A nanobody against ClpS, mutation by mutation

The target was ClpS from a Lentimicrobiaceae bacterium, an adaptor protein of the Clp protease system.

Target sequence: MGTKEKTSVTPEVVEKEADLKNLILYNDDYNTFDFIIDSLVEVCGHDHNQAENCAIIAHHKGKCHIKKGNMDVIRPIYVEMTNRQITVEIV

The site lay mainly on helices and mixed nonpolar side chains with charged ones. The binder was a nanobody, numbered here sequentially along its chain, as was the target.

Starting design: QVQLQESGGGLVQPGGSLRLSCAASGSIADIVFMGWYRQPPGKQREWVATIFKAGRINYADSVKGRFAISRDNAKNTVYLQMNDLKPEDTAVYYCNALGGDGSSWGQGTQVTVSS

Modelled complex:
Amino acid sequence: MGTKEKTSVTPEVVEKEADLKNLILYNDDYNTFDFIIDSLVEVCGHDHNQAENCAIIAHHKGKCHIKKGNMDVIRPIYVEMTNRQITVEIV
Amino acid sequence: QVQLQESGGGLVQPGGSLRLSCAASGSIADIVFMGWYRQPPGKQREWVATIFKAGRINYADSVKGRFAISRDNAKNTVYLQMNDLKPEDTAVYYCNALGGDGSSWGQGTQVTVSS
């Protein structure tokens, strides 16, 4: 009796990876470090260390990757960050 | 894990109103936001509204001024008040939450606006 192993990747997982978007935070000279960090925690769900590291990277390198996910996750975050006048881009 | 259960869908005439409910249970302390999506017949799922833990609220342009999202923290329940309903609002409405383990979805509730 041939029984196929159930460890194969489902079509849903493959489609989810193909639909993944990246949210990028850009440096700006207007917002304070604390405001950016608080926003990353409150809006993106970062812990404080992750948020602090991202804020530092954006400051020094001009930008930082802050969230990866499908559009259902990224859109609410993008809208709120933009409403906070924080510069973000979906790529 | 967060579990979500929607209710309140149904059949309504154009211009009518419905209130959807989404009760959250499980690991609810880590929720970042809750919100609503909808999937019209034969179309892709589209964002409707989001409420963040701290109380910030955002709406899609197509529902702004007609729909209102709210939350009862004591009941861990998010509501979508839908007013001035139109045939194009016909869809399965899904509750969604982003938490510590990623996003969670409810089963969906059908809203049908008869023309």

At the start, binder residues V32 and F33 of CDR1, T50 and F52 of CDR2, and L98 of CDR3 lay over a largely nonpolar patch formed by target V43, V73, P76 and I77. Binder R56 and N58 met target E80, while the framework reached target D72, R75 and V79. All structures and changes in binding came from computation, not experiment. Each variant was built on and compared with the best design so far, called the template.

After T to L at position 50, predicted binding to the target fell sharply. This CDR2 threonine had rested against target P76, and with leucine there was no reliable model of the complex. The longer side chain may not have fitted against the rigid proline ring.

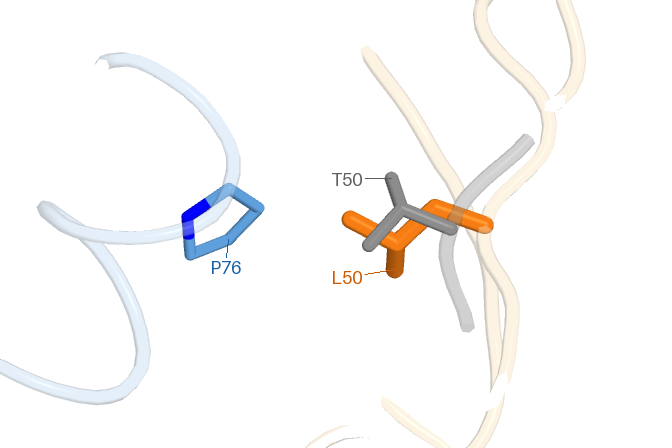
T to L at position 50 beside target P76, with the old side chain gray, the new one orange and target residues blue. These views use one predicted model apiece and draw its polar contacts as dashes; the discussion ignores those that don't recur across predictions.

The variant with F to L at position 33 and R to H at position 56, set against the template, was a much weaker predicted binder. F33 had covered target P76 and I77, and R56 had formed a salt bridge with target E80. Leucine offers less surface, and histidine is shorter and mostly neutral, but with no dependable pose neither could be singled out.

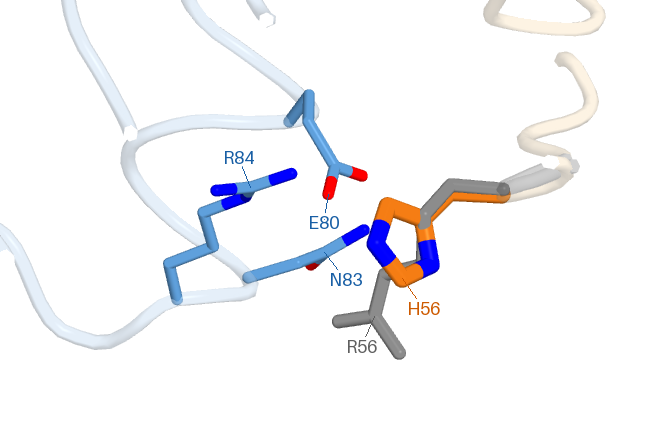
R to H at position 56 near target E80, N83 and R84, with the variant laid onto the earlier design's pose.

When we introduced T to Q at position 50 and F to V at position 52, we saw far looser predicted binding. The original pair had touched target P76, V43 and E80, whereas the variant could not be placed with confidence. Lengthening one side chain while shrinking its neighbor plausibly spoiled the fit of CDR2.

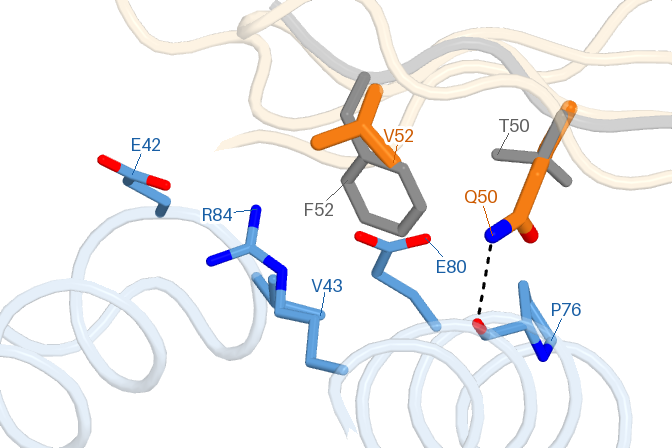
T to Q at position 50 and F to V at position 52, with target E42, V43, P76, E80 and R84.

The mutation L to Q at position 98 was worth a look, because it improved predicted binding. Both side chains at this CDR3 position lay against target V73, and the binder shifted its pose. Glutamine can pack through its methylene groups while leaving a polar tip to water, though the contacts alone did not explain the gain. This variant became the template.

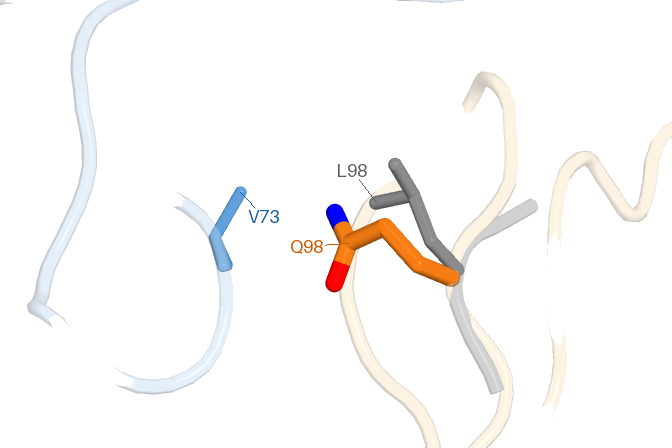
L to Q at position 98 beside target V73, with the old binder laid onto the new pose.

Relative to the template, V to G at position 32 with S to N at position 103 greatly weakened the predicted association. V32 had nestled against target V43 and G45, while S103 only grazed target V73. No trustworthy pose emerged. Glycine removes nonpolar surface and loosens a loop, making it a reasonable suspect, but it was not tested alone.

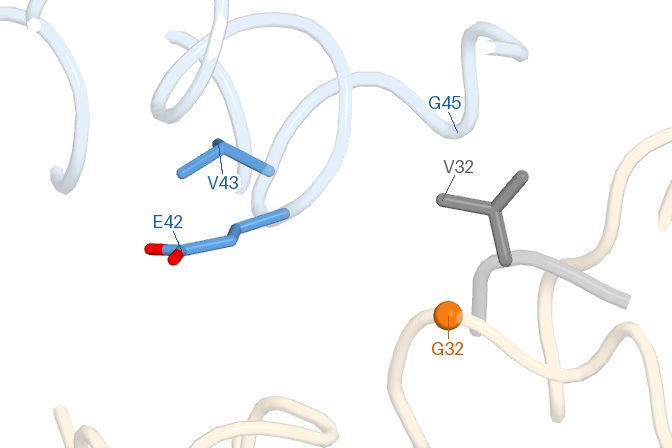
V to G at position 32, with target E42, V43 and G45.

Predicted binding after R to E at position 56 was about the same. Arginine had paired with target E80. Glutamate paired with target R84 instead, at the price of sitting near the like charges of target E42 and E80. With both signs of charge nearby, the attractions and repulsions may have balanced. The template was retained.

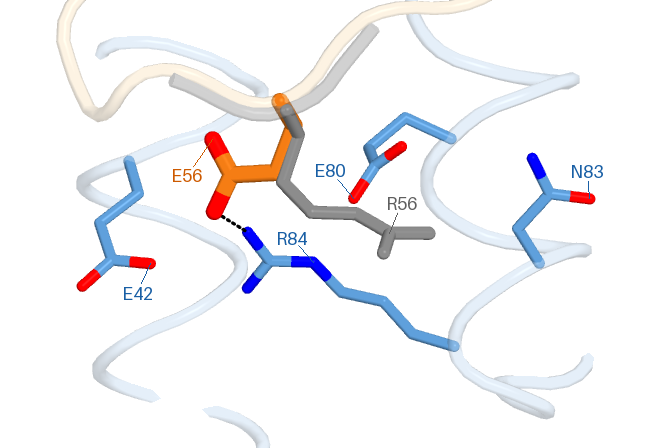
R to E at position 56, among target E42, E80, N83 and R84.

Set against the template, the variant with R to S at position 56 and G to S at position 100 was a stronger predicted binder. S56 replaced the salt bridge to target E80 with a hydrogen bond, and position 100 in CDR3 made no lasting contact before or after. Binder F52 now also reached target P76, and binder A54 reached target E42. A small neutral residue may have let CDR2 settle closer, although the two mutations were not separated. Both were carried forward.

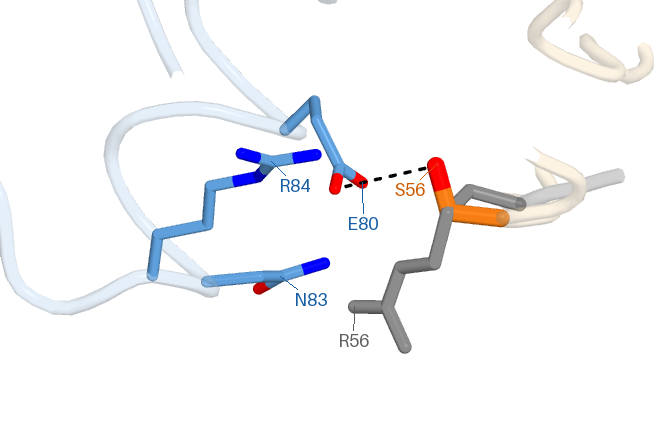
R to S at position 56, with target E80, N83 and R84.

With N to E at position 58, what we saw was looser predicted binding. Asparagine had touched target V79 and hydrogen-bonded to target E80 and N83. Glutamate kept the contact with V79 and the bond to N83, but lost the bond to E80 and put a negative charge beside it. That probably outweighed a new contact between binder W47 and target P76.

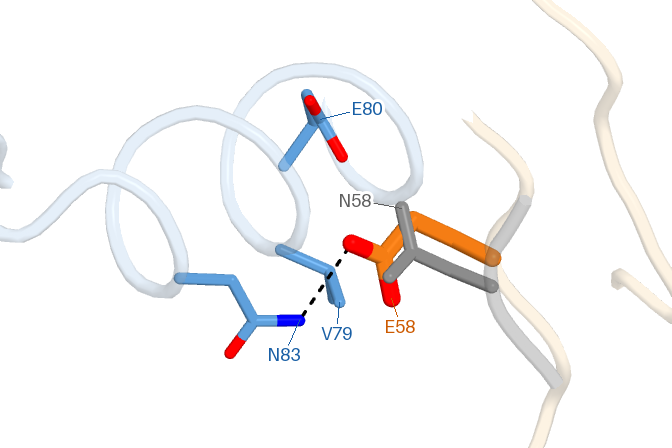
N to E at position 58, with target V79, E80 and N83.

The mutation D to G at position 30 merited a look because it left predicted binding essentially where it was. Neither residue at this CDR1 position engaged the target consistently, so there was apparently little to gain or lose. The template kept its aspartate.

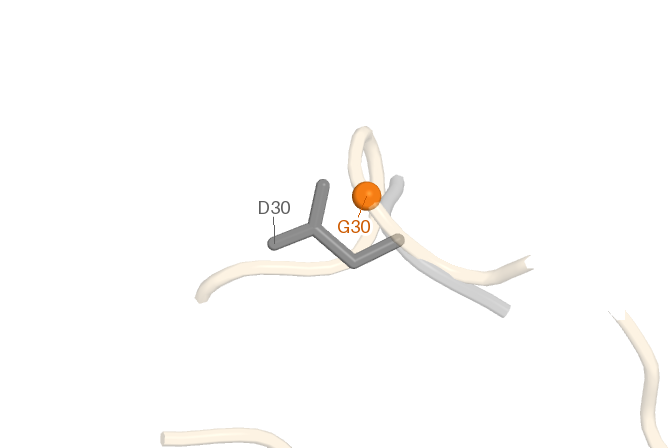
D to G at position 30, with no target residue close enough to be drawn.

Compared with the template, F to Y at position 33 with N to Q at position 58 severely weakened the predicted association. The complex could no longer be modelled reliably. Tyrosine would bring a hydroxyl toward nonpolar target P76 and I77, while the longer glutamine might misplace the amide that had bonded to target E80 and N83. Either could have been responsible.

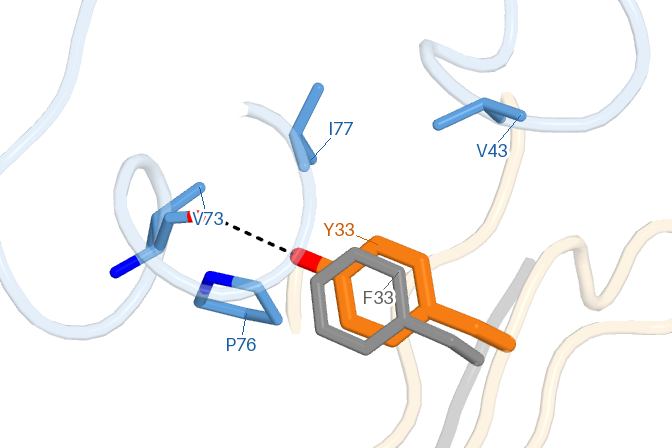
F to Y at position 33, with target V43, V73, P76 and I77.

After F to M at position 33 and A to G at position 54, predicted binding was greatly reduced. Methionine still lay against target P76 and I77, but glycine lost alanine's contact with target E42. A flexible chain may be a poor substitute for a flat ring, and glycine may have slackened CDR2. Their shares of the loss were unknown.

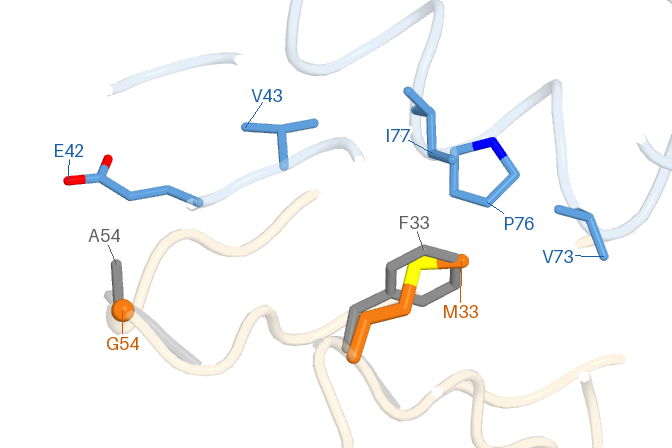
F to M at position 33 and A to G at position 54, with target E42, V43, V73, P76 and I77.

The variant with S to T at position 56 was predicted to be a far weaker binder than the template. Serine had hydrogen-bonded to target E80, which threonine scarcely reached. The pose moved, and binder A54 came away from target E42. Since long arginine and glutamate had both been accommodated in an earlier template, the trouble may have been branching next to the backbone rather than size.

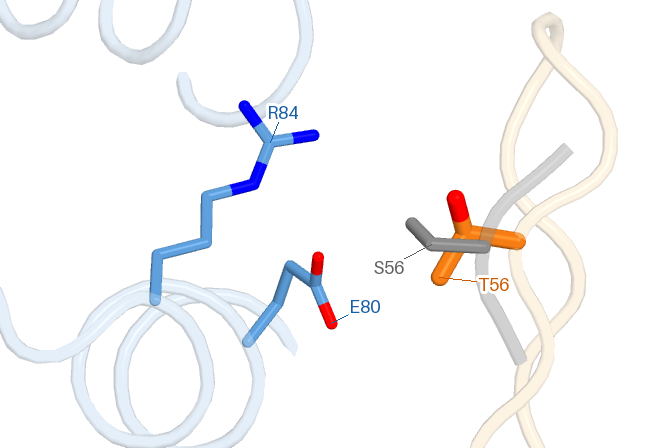
S to T at position 56, with target E80 and R84.

When we introduced F to R at position 33 and F to L at position 52, predicted binding became much looser. The two rings had covered target V43, P76, I77 and E80, and without them no convincing pose was found. Burying arginine's charge on a nonpolar patch would be costly, though the leucine may have contributed too.

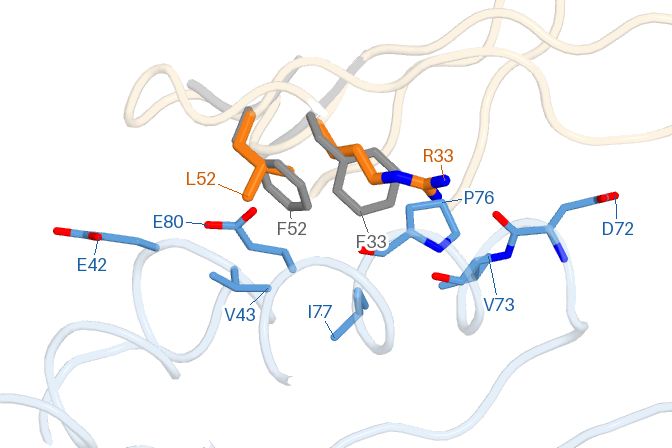
F to R at position 33 and F to L at position 52, laid onto the earlier design's pose, with target E42, V43, D72, V73, P76, I77 and E80.

The pairing of A to V at position 54 with G to S at position 102 deserved a look, because it improved predicted binding. Valine kept the contact with target E42, offering more surface to the nonpolar stem of that side chain. Position 102 had no persistent contact in either form, but nearby binder S100 gained hydrogen bonds to the backbone of target G45 and, through its own backbone, to target K67. Binder F52 lost touch with target P76. Replacing a glycine may have steadied CDR3, though either mutation could account for the gain. This variant became the template.

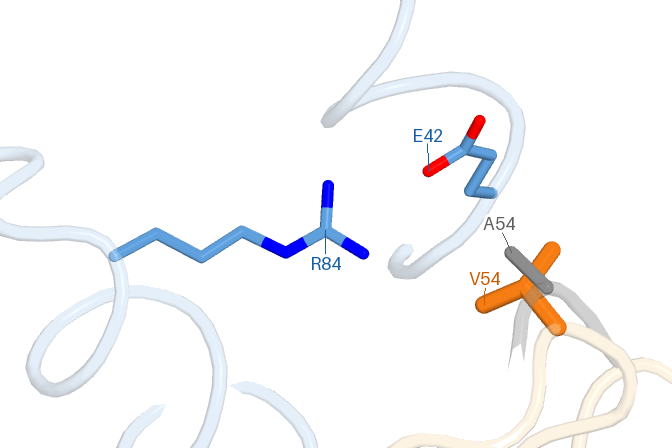
A to V at position 54, with target E42 and R84.

Relative to the template, F to L at position 52, this time alone, weakened the predicted association. Leucine touched the same target residues, V43 and E80, and binder S100 gained packing against target G45. The loss suggested that the broad ring filled this space better than a smaller aliphatic group.

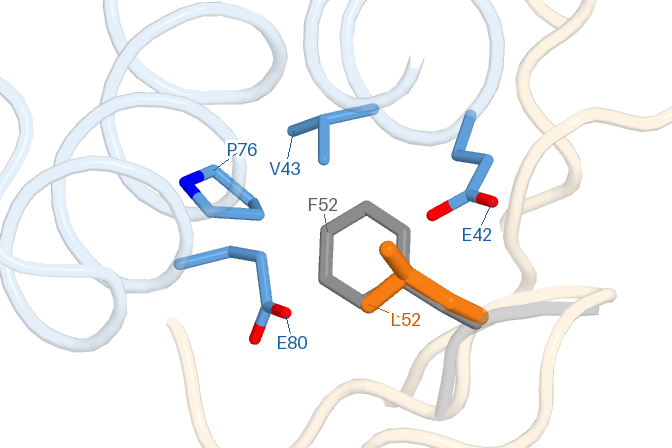
F to L at position 52, with target E42, V43, P76 and E80.

Predicted binding after V to L at position 54 and N to S at position 58 dropped steeply. Leucine still met target E42, and serine still bonded to target E80 and N83, but it no longer touched target V79. The pose shifted, bringing binder W47 onto target P76 and giving binder S56 a hydrogen bond to target R84. Meanwhile binder V32 left target V43, and binder S100 lost its bond to target G45. The gains on one side apparently did not repay the losses on the other.

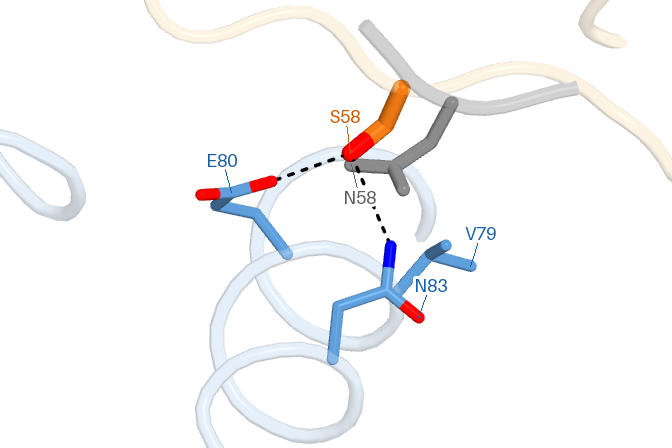
N to S at position 58, with target V79, E80 and N83.

Against the template, the variant with F to W at position 52 and S to D at position 56 was a much weaker predicted binder. Tryptophan kept the ring's contacts, reached target P76 and hydrogen-bonded to the backbone of target V43. Aspartate formed a salt bridge with target R84, but replaced serine's bond to target E80 with a close approach of like charges. Binder W47 gained target P76, while binder V32 lost target V43. Crowding or repulsion could have outweighed the added contacts.

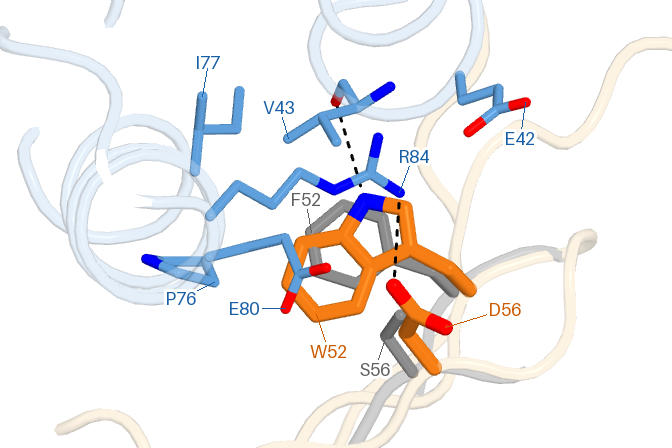
F to W at position 52 and S to D at position 56, with target E42, V43, P76, I77, E80 and R84.

With T to W at position 50 and F to I at position 52, we saw far looser predicted binding and no credible pose. A bulky indole replaced the small threonine against target P76, and the ring against target V43 and E80 was gone. The result agreed with earlier losses at both positions without isolating either mutation.

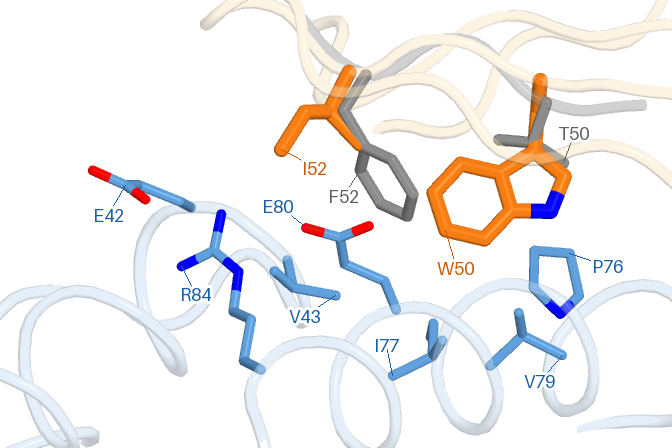
T to W at position 50 and F to I at position 52, with target E42, V43, P76, I77, V79, E80 and R84.

The mutation V to I at position 32 was worth a look, because it hardly moved predicted binding. Isoleucine sat against target V43 and G45 just as valine had, so there seemed to be room for an extra carbon but no reward for it. The template kept valine.

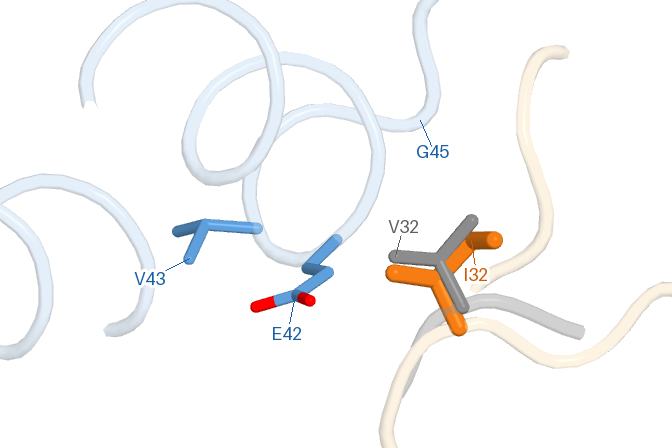
V to I at position 32, with target E42, V43 and G45.

The best design overall carried A to V at position 54, R to S at position 56, L to Q at position 98, and G to S at positions 100 and 102. It was predicted to bind far better than the starting design, with a confidently modelled interface.

Final design: QVQLQESGGGLVQPGGSLRLSCAASGSIADIVFMGWYRQPPGKQREWVATIFKVGSINYADSVKGRFAISRDNAKNTVYLQMNDLKPEDTAVYYCNAQGSDSSSWGQGTQVTVSS

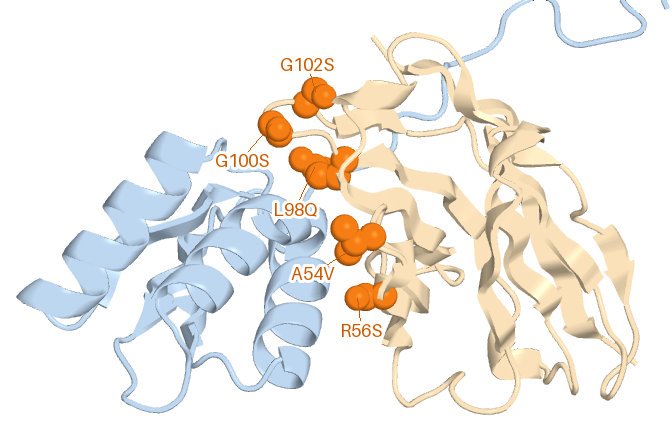
The whole final complex, with the target pale blue, the binder pale orange and side chains that differ from the start as orange spheres.

For this target, the predictions favored close nonpolar cover of V43, P76 and I77. On the binder, that meant valine or isoleucine at position 32, a small threonine at 50, and phenylalanine at 33 and 52, although position 33 was only ever changed alongside another. Binder Y37, R45 and W105 held target D72, and binder W47 lay on target R75 and V79, but these framework positions were never varied.

Around that core, the predictions favored compact, neutral residues: valine at 54 against target E42, and serine at 56 and asparagine at 58 to hydrogen-bond with target E80. In CDR3 they favored glutamine at 98 against target V73, and the best design had serines at 100 and 102, with S100 bonding to target G45 and K67. They argued against enlarging position 50, giving up either phenylalanine, and placing threonine at 56 or glutamate at 58. Extra contacts and salt bridges did not by themselves bring better predicted binding.